# Mutating the loops of a nanobody against Fis

The target was the DNA-binding protein Fis: MFDQSMTSEALTVTTVTAQDQITQKPLRDSVKASLKNYLGQLNGQEVNDLYELVLAEVEQPLLDMIMQHTRGNQTKAANMMGINRGTLRKKLKKYGMN

The starting nanobody was: QVQLQESGGGVVGPGGSLRLACAFSGRSFDLVTMAWFRQTPGEERDFVAAISMTGKRTSYGDFVEGRFTITRDNAKNTVNLQMNFLKPEDTADYYCAAERKSISQPPQYYWGQGTQVTVSS

Co-folded model of the target and the binder:
Amino acid sequence: MFDQSMTSEALTVTTVTAQDQITQKPLRDSVKASLKNYLGQLNGQEVNDLYELVLAEVEQPLLDMIMQHTRGNQTKAANMMGINRGTLRKKLKKYGMN
Amino acid sequence: QVQLQESGGGVVGPGGSLRLACAFSGRSFDLVTMAWFRQTPGEERDFVAAISMTGKRTSYGDFVEGRFTITRDNAKNTVNLQMNFLKPEDTADYYCAAERKSISQPPQYYWGQGTQVTVSS
Repeated sequence: MFDQSMTSEALTVTTVTAQDQITQKPLRDSVKASLKNYLGQLNGQEVNDLYELVLAEVEQPLLDMIMQHTRGNQTKAANMMGINRGTLRKKLKKYGMN
Repeated sequence: QVQLQESGGGVVGPGGSLRLACAFSGRSFDLVTMAWFRQTPGEERDFVAAISMTGKRTSYGDFVEGRFTITRDNAKNTVNLQMNFLKPEDTADYYCAAERKSISQPPQYYWGQGTQVTVSS
């Protein structure tokens, strides 16, 4: 079923060039690699903040780049991110970007 | 740049109470674990209390024996140490500390300047 939520990746999966593969590593693979290394170094230590730590690694650069792109326009930034303005303001405050 | 500033130290009689505060300035207070340590001259710093990034988990040094309570306010970028039933042996410089953990880099540690607590006999 095609609708406006289908990703362009699903529509273009049959035509991948070597150039495209060289230019970027999938973000999810980078997250997994970092986590594999982190978990391997715990040496039996208890971890209880991991969800928030991993979430922050993605949220901070996302907010930084979208706010830069919108030149500080929070309404446009919230629209681009698909979240309401109140949620955006809360996240910006969390990371000291307000 | 991260800076920590303690306040609330002073002189109190045995059995008394004090409330220490630590003001955090810098980015992302919500992403640091906060702690209190104390030190007497000539000795290593002793762990007093720690509180997780969200405030949902706390831990205390054995000598605290339920007398101290650590709290944090992520809206005000502060952490507090409520100290009750103070004893002369609680006399020390009290230091606020922050740990910024990362899944990809070693943790970073920050220390305040300290605030003196004196419990006079």

The site lay on Fis helices bearing Ser34 to Tyr38, Glu52 to Gln60 and Lys93 to Tyr95, with nearby loop residues including Asn48, Asp49 and Gly96. Numbering ran sequentially along each chain, without an antibody scheme. Every structure and binding change here came from a computer prediction, and none was measured.

Each step began from the template, meaning the best design so far. The first template had no reliable placement on Fis.

## S28V+K101W

We began with Ser28 in CDR1 and Lys101 in CDR3, neither with assignable contacts. Predicted affinity fell. The variant could not be placed reliably either, leaving the cause unknown.

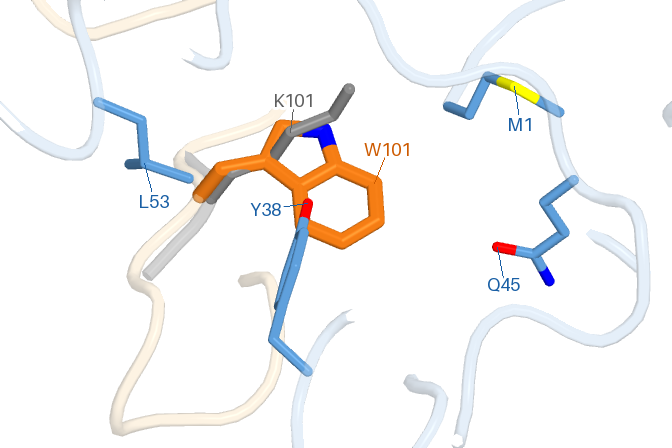
K101W is shown near Fis Tyr38 and Leu53, the old binder overlaid on the new pose, with the old side chain gray, the new orange and target residues blue. Each close-up shows one of several predicted models, with close polar atoms joined by dashes; the text follows the consensus of the predictions, so the two can differ.

## L31Y+S102N

Next came Leu31 in CDR1 and Ser102 in CDR3, also without known partners. The pair was predicted to be harmful, and again no dependable structure explained why.

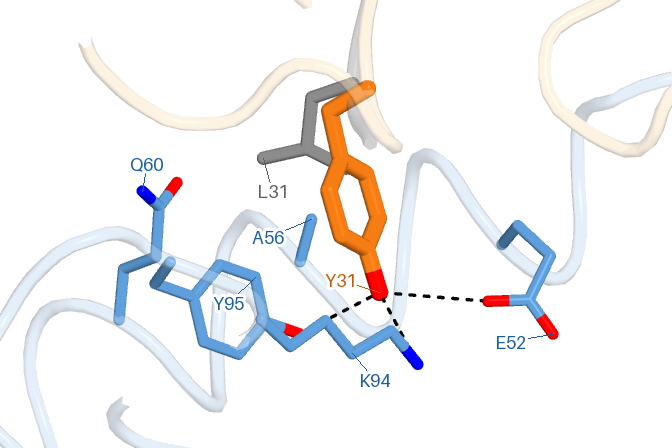
L31Y is shown with Fis Glu52, Gln60, Lys94 and Tyr95.

## D30G+I103L

This step removed the charge of Asp30 in CDR1 and reshaped Ile103 in CDR3, both still unplaced. Predicted affinity held about level, the pose remained uncertain, and the template stayed.

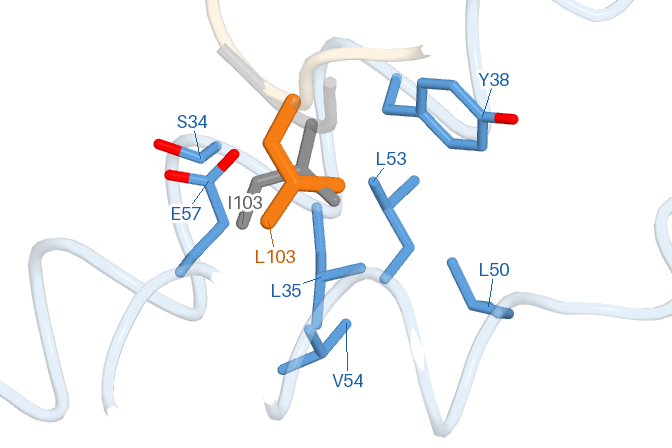
I103L appears among Fis Tyr38, Leu53 and Glu57, with the old binder overlaid on the new pose.

## S28L+D30E

Two CDR1 residues without defined contacts, Ser28 and Asp30, grew longer. Predicted affinity rose, and this became the template. A credible pose emerged, with Leu28 against Fis Tyr95 and Glu30 against Fis Lys94. The added reach may have helped, though neither mutation was tested alone.

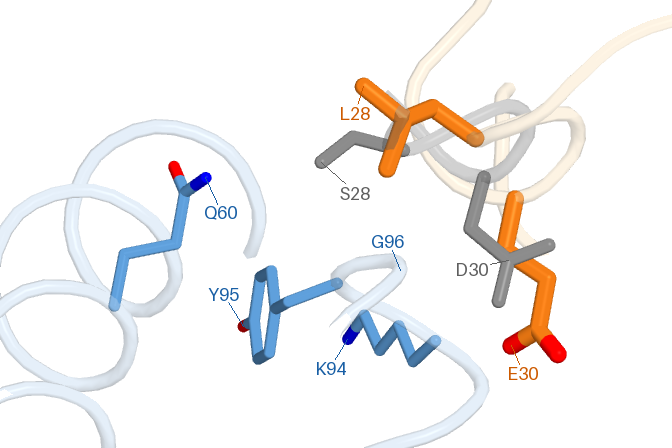
S28L+D30E is shown beside Fis Lys94 and Tyr95.

## R27W+R57H+S102R

All three loops changed together. Arg27 had hydrogen-bonded to Fis Asn98 and the Gly96 backbone, Arg57 had rested on Fis Asn48, and Ser102 had only grazed Fis Tyr38, Leu53 and Glu57.

The result was a large predicted gain, and all three mutations were carried forward. Trp27 lay on Fis Tyr95 and Gly96, His57 stayed against Asn48, and Arg102 formed a salt bridge with Glu57. Elsewhere, Fis Asp49 traded binder Thr33 and Lys101 for hydrogen bonds with Ser52 and the Met53 backbone. Binder Met53 also reached Fis Leu53, while Leu28 left Tyr95. Aromatic packing and charge pairing both plausibly contributed, but their shares could not be separated.

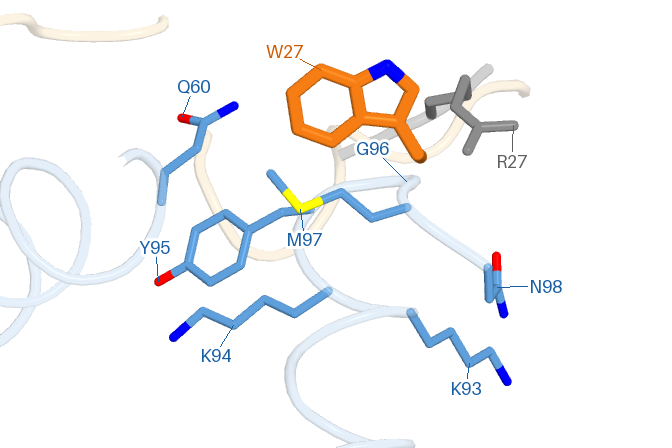
R27W is shown with Fis Tyr95, Gly96 and Asn98.

## S52Y

In CDR2, Ser52 had hydrogen-bonded to Fis Asp49. With tyrosine there, the modelled interface deteriorated. Tyr52 bonded to Fis Asn48 and binder Lys101 regained its salt bridge, but the pose shifted, and binder Met53 and Thr54 lost their hydrogen bonds to Asp49. The ring was probably too bulky for that snug arrangement.

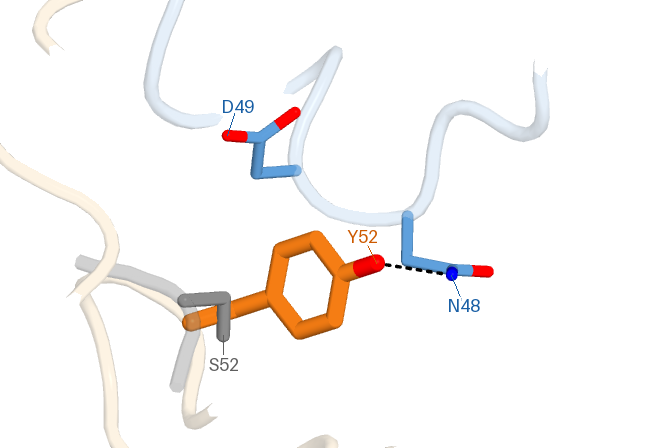
S52Y is shown beside Fis Asn48 and Asp49.

## R100S

Arg100 in CDR3 had hydrogen-bonded to Fis Gln60. Shortening it to serine was predicted to diminish binding sharply. Ser100 found no lasting partner, and binder Met53 and Arg102 lost packing against Fis Leu53 and Glu57, respectively. Serine apparently could not span the gap.

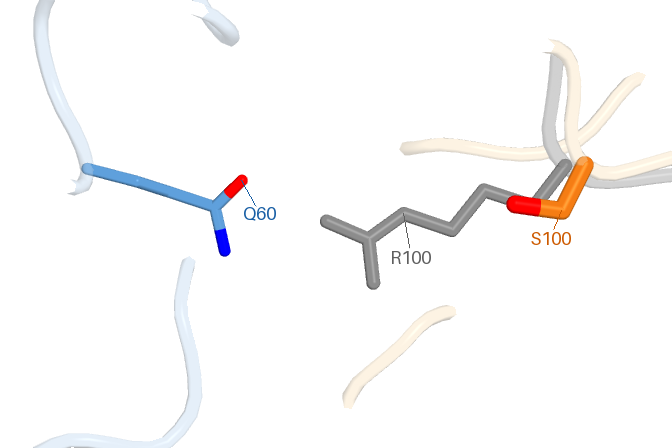
R100S is shown with Fis Gln60.

## S52A+R100Y+I103P

Here Ser52 and Arg100, the partners of Fis Asp49 and Gln60, changed along with Ile103. That isoleucine had nestled among Fis Ser34, Tyr38, Leu53, Val54 and Glu57, its backbone hydrogen-bonded to Glu57.

Predicted affinity fell steeply, and no reliable pose remained. Alanine lacks a hydroxyl and proline a backbone NH, so several bonds may have failed together.

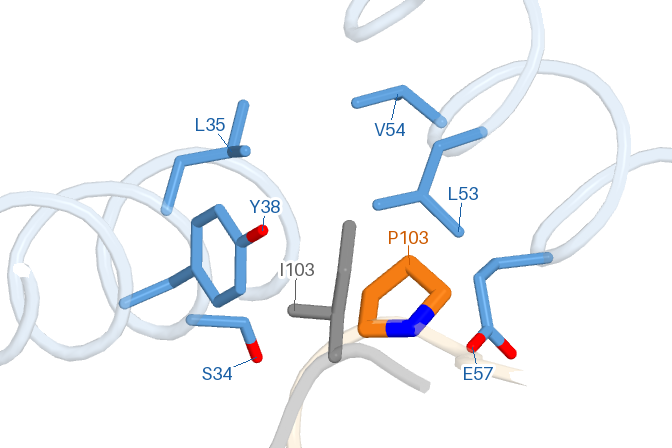
I103P appears among Fis Tyr38, Val54 and Glu57, with the variant overlaid on the earlier pose.

## T54F

Thr54 in CDR2 had bonded to Fis Asp49 through both backbone and side chain, while touching Glu52. Phenylalanine brought a large predicted loss. It kept only the Glu52 contact, binder Ser52 lost its Asp49 bond, and binder Met53 and Lys101 left Fis Leu53. A small hydroxyl likely suited that carboxylate much better than a nonpolar ring.

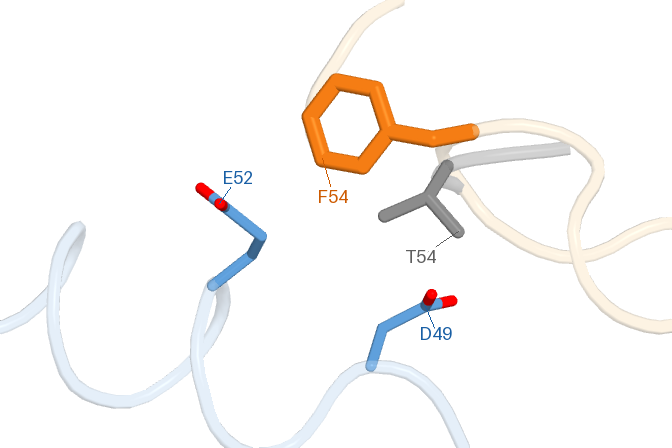
T54F appears with Fis Asp49 and Glu52, the old binder overlaid on the new pose.

## L28G

By now Leu28 in CDR1 had no consistent contact with Fis. Removing its side chain was predicted to be helpful, and Gly28 joined the template. It merely brushed Fis Lys94, and binder Met53 lost its packing on Fis Leu53, so the contacts did not explain the gain. Perhaps glycine let the loop relax.

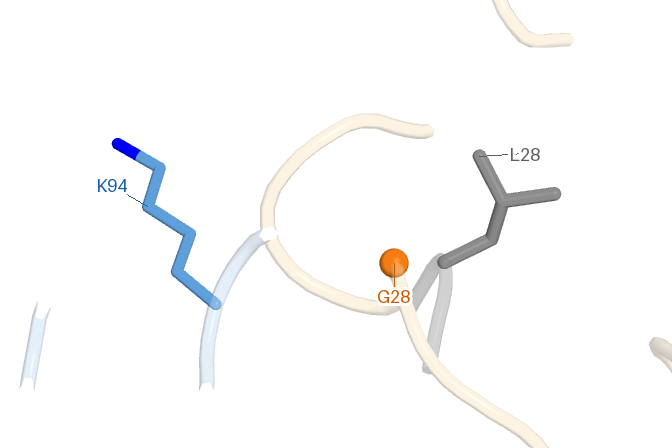
L28G is shown near Fis Lys94.

## K101Y+R102K+I103L

Along CDR3, Lys101 had leaned on Fis Leu53, Arg102 had paired with Glu57, and Ile103 had occupied the patch around Tyr38. The modelled interface deteriorated badly.

Tyr101 kept the Leu53 contact, but Lys102 made no salt bridge. Leu103 gained Fis Leu35 while losing Leu53, Val54 and the backbone bond to Glu57, and binder Arg100 released Gln60. Preserving charge and hydrophobicity seemed insufficient, although no single mutation could be blamed.

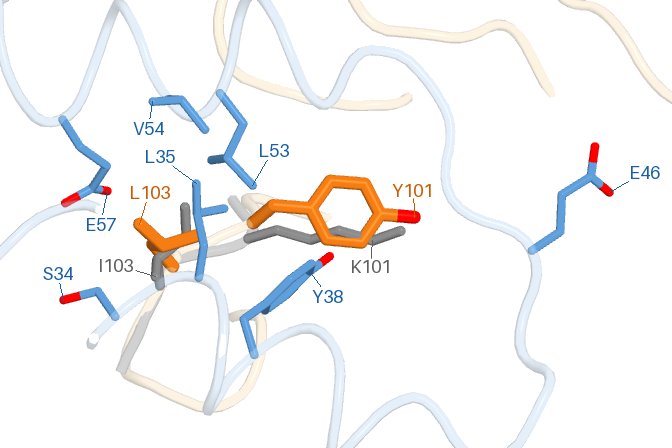
K101Y+I103L is shown with Fis Leu35, Tyr38, Leu53 and Glu57.

## E30W

Glu30 in CDR1 had only skimmed Fis Lys94. Tryptophan was predicted to be very harmful. It lay against Fis Ala56, Lys94 and Tyr95 and bonded to the Lys94 backbone, but CDR3 lost packing on Fis Leu53 and Glu57, plus its backbone bond to Glu57. The new contacts apparently came at the expense of more valuable ones.

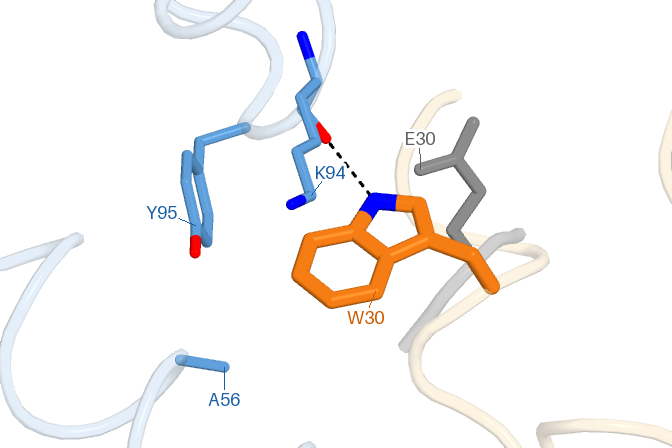
E30W is shown with Fis Ala56, Lys94 and Tyr95.

## T54I+R100G

Thr54 and Arg100 had hydrogen-bonded to Fis Asp49 and Gln60. A large predicted loss followed their replacement. Ile54 touched only Fis Glu52, Gly100 had no stable partner, and binder Arg102 lost its salt bridge. Both mutations removed polar groups, echoing the earlier single changes at these positions.

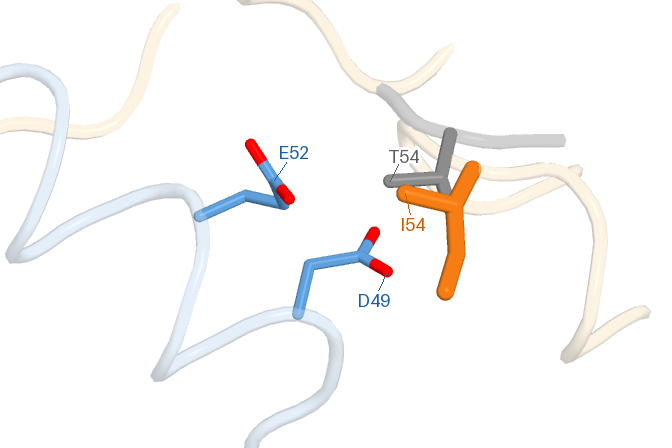
T54I is shown beside Fis Asp49 and Glu52.

## G28S+H57G+R100L

Gly28 had brushed Fis Lys94, His57 had packed against and hydrogen-bonded to Asn48, and Arg100 had held Gln60. Predicted affinity fell a long way. Ser28 and Leu100 made no steady contacts, Gly57 scarcely reached Asn48, and binder Arg102 again lost Fis Glu57. Losing Arg100 could account for much of this, leaving the importance of His57 uncertain.

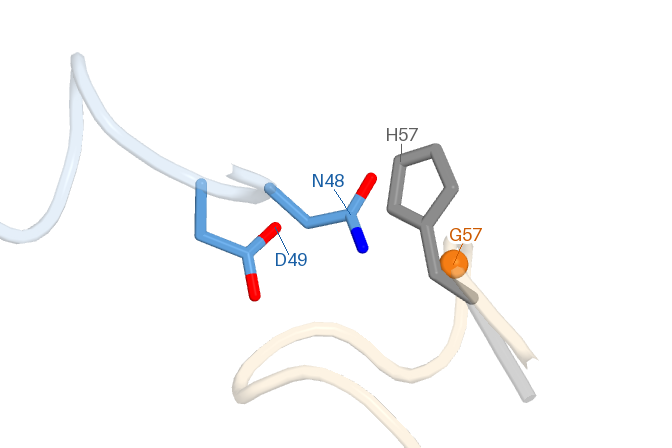
H57G is shown with Fis Asn48 and Asp49.

## M53G

Met53 in CDR2 had lain against Fis Asp49 and Glu52, its backbone bonded to Asp49. Glycine was predicted to diminish binding. The backbone bond survived and binder Glu30 gained a salt bridge to Fis Lys94, but the packing vanished, suggesting that the methionine side chain itself contributed.

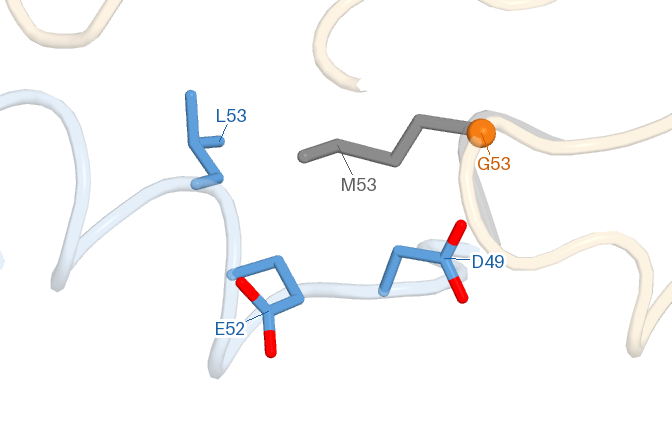
M53G is shown with Fis Asp49, Glu52 and Leu53.

## I103S

Ile103, seated against Fis Tyr38, Leu53 and Val54, became small and polar. The predicted loss was large. Ser103 kept just a hydrogen bond to Fis Glu57, the pose moved, and binder Thr54 and Arg102 lost contacts. The isoleucine probably served as a hydrophobic anchor.

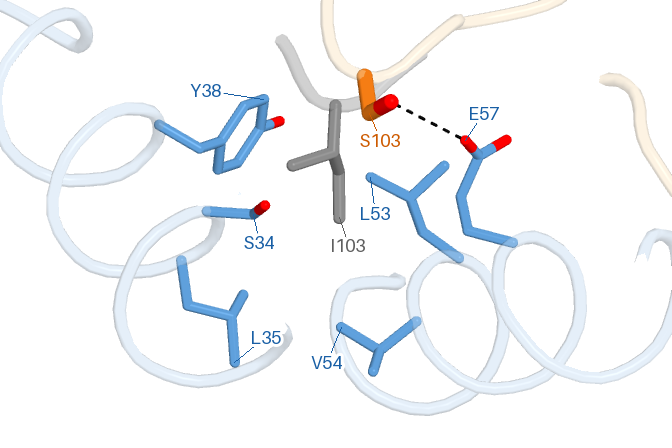
I103S is shown among Fis Tyr38, Leu53, Val54 and Glu57.

## I103R

The same Ile103, on its largely nonpolar patch beside Fis Glu57, became long and positive. Predicted affinity fell sharply, and the binder could no longer be placed with confidence. Burying a charge there likely cost more than the nearby glutamate could repay.

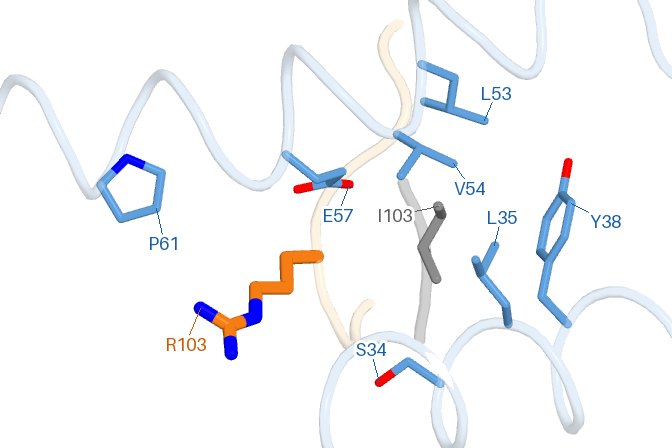
I103R appears among Fis Tyr38, Val54 and Glu57, with the variant overlaid on the earlier pose.

## R27W+S28G+D30E+R57H+S102R

The best design carried these mutations, with a confidently modelled interface and a large predicted gain over the start: QVQLQESGGGVVGPGGSLRLACAFSGWGFELVTMAWFRQTPGEERDFVAAISMTGKHTSYGDFVEGRFTITRDNAKNTVNLQMNFLKPEDTADYYCAAERKRISQPPQYYWGQGTQVTVSS

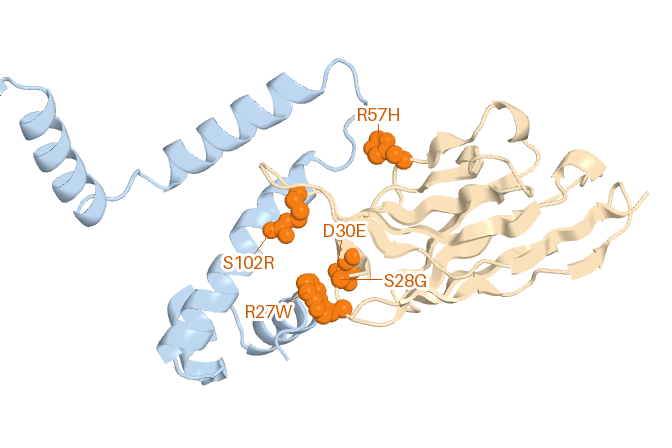
The whole complex shows Fis in pale blue and the nanobody in pale orange, with side chains that differ from the start as orange spheres.

So what did Fis want from a binder? In CDR3, the predictions favored isoleucine at 103 against the target's Tyr38, Leu53 and Val54, with arginine at 100 reaching Gln60. Arginine at 102 paired with Fis Glu57 and lysine at 101 rested on Leu53, though those positions changed only in combinations.

In CDR2, they favored small hydroxyl side chains at 52 and 54 around Fis Asp49, with methionine packing between them and His57 beside Fis Asn48. In CDR1, the favored design set Trp27 and Leu31 against Fis Tyr95, with glycine at 28.

The predictions disfavored bulky residues at binder positions 52 and 54, polar or charged ones at 103, removing Arg100, and tryptophan at 30, where extra contacts came with a looser hold by CDR3.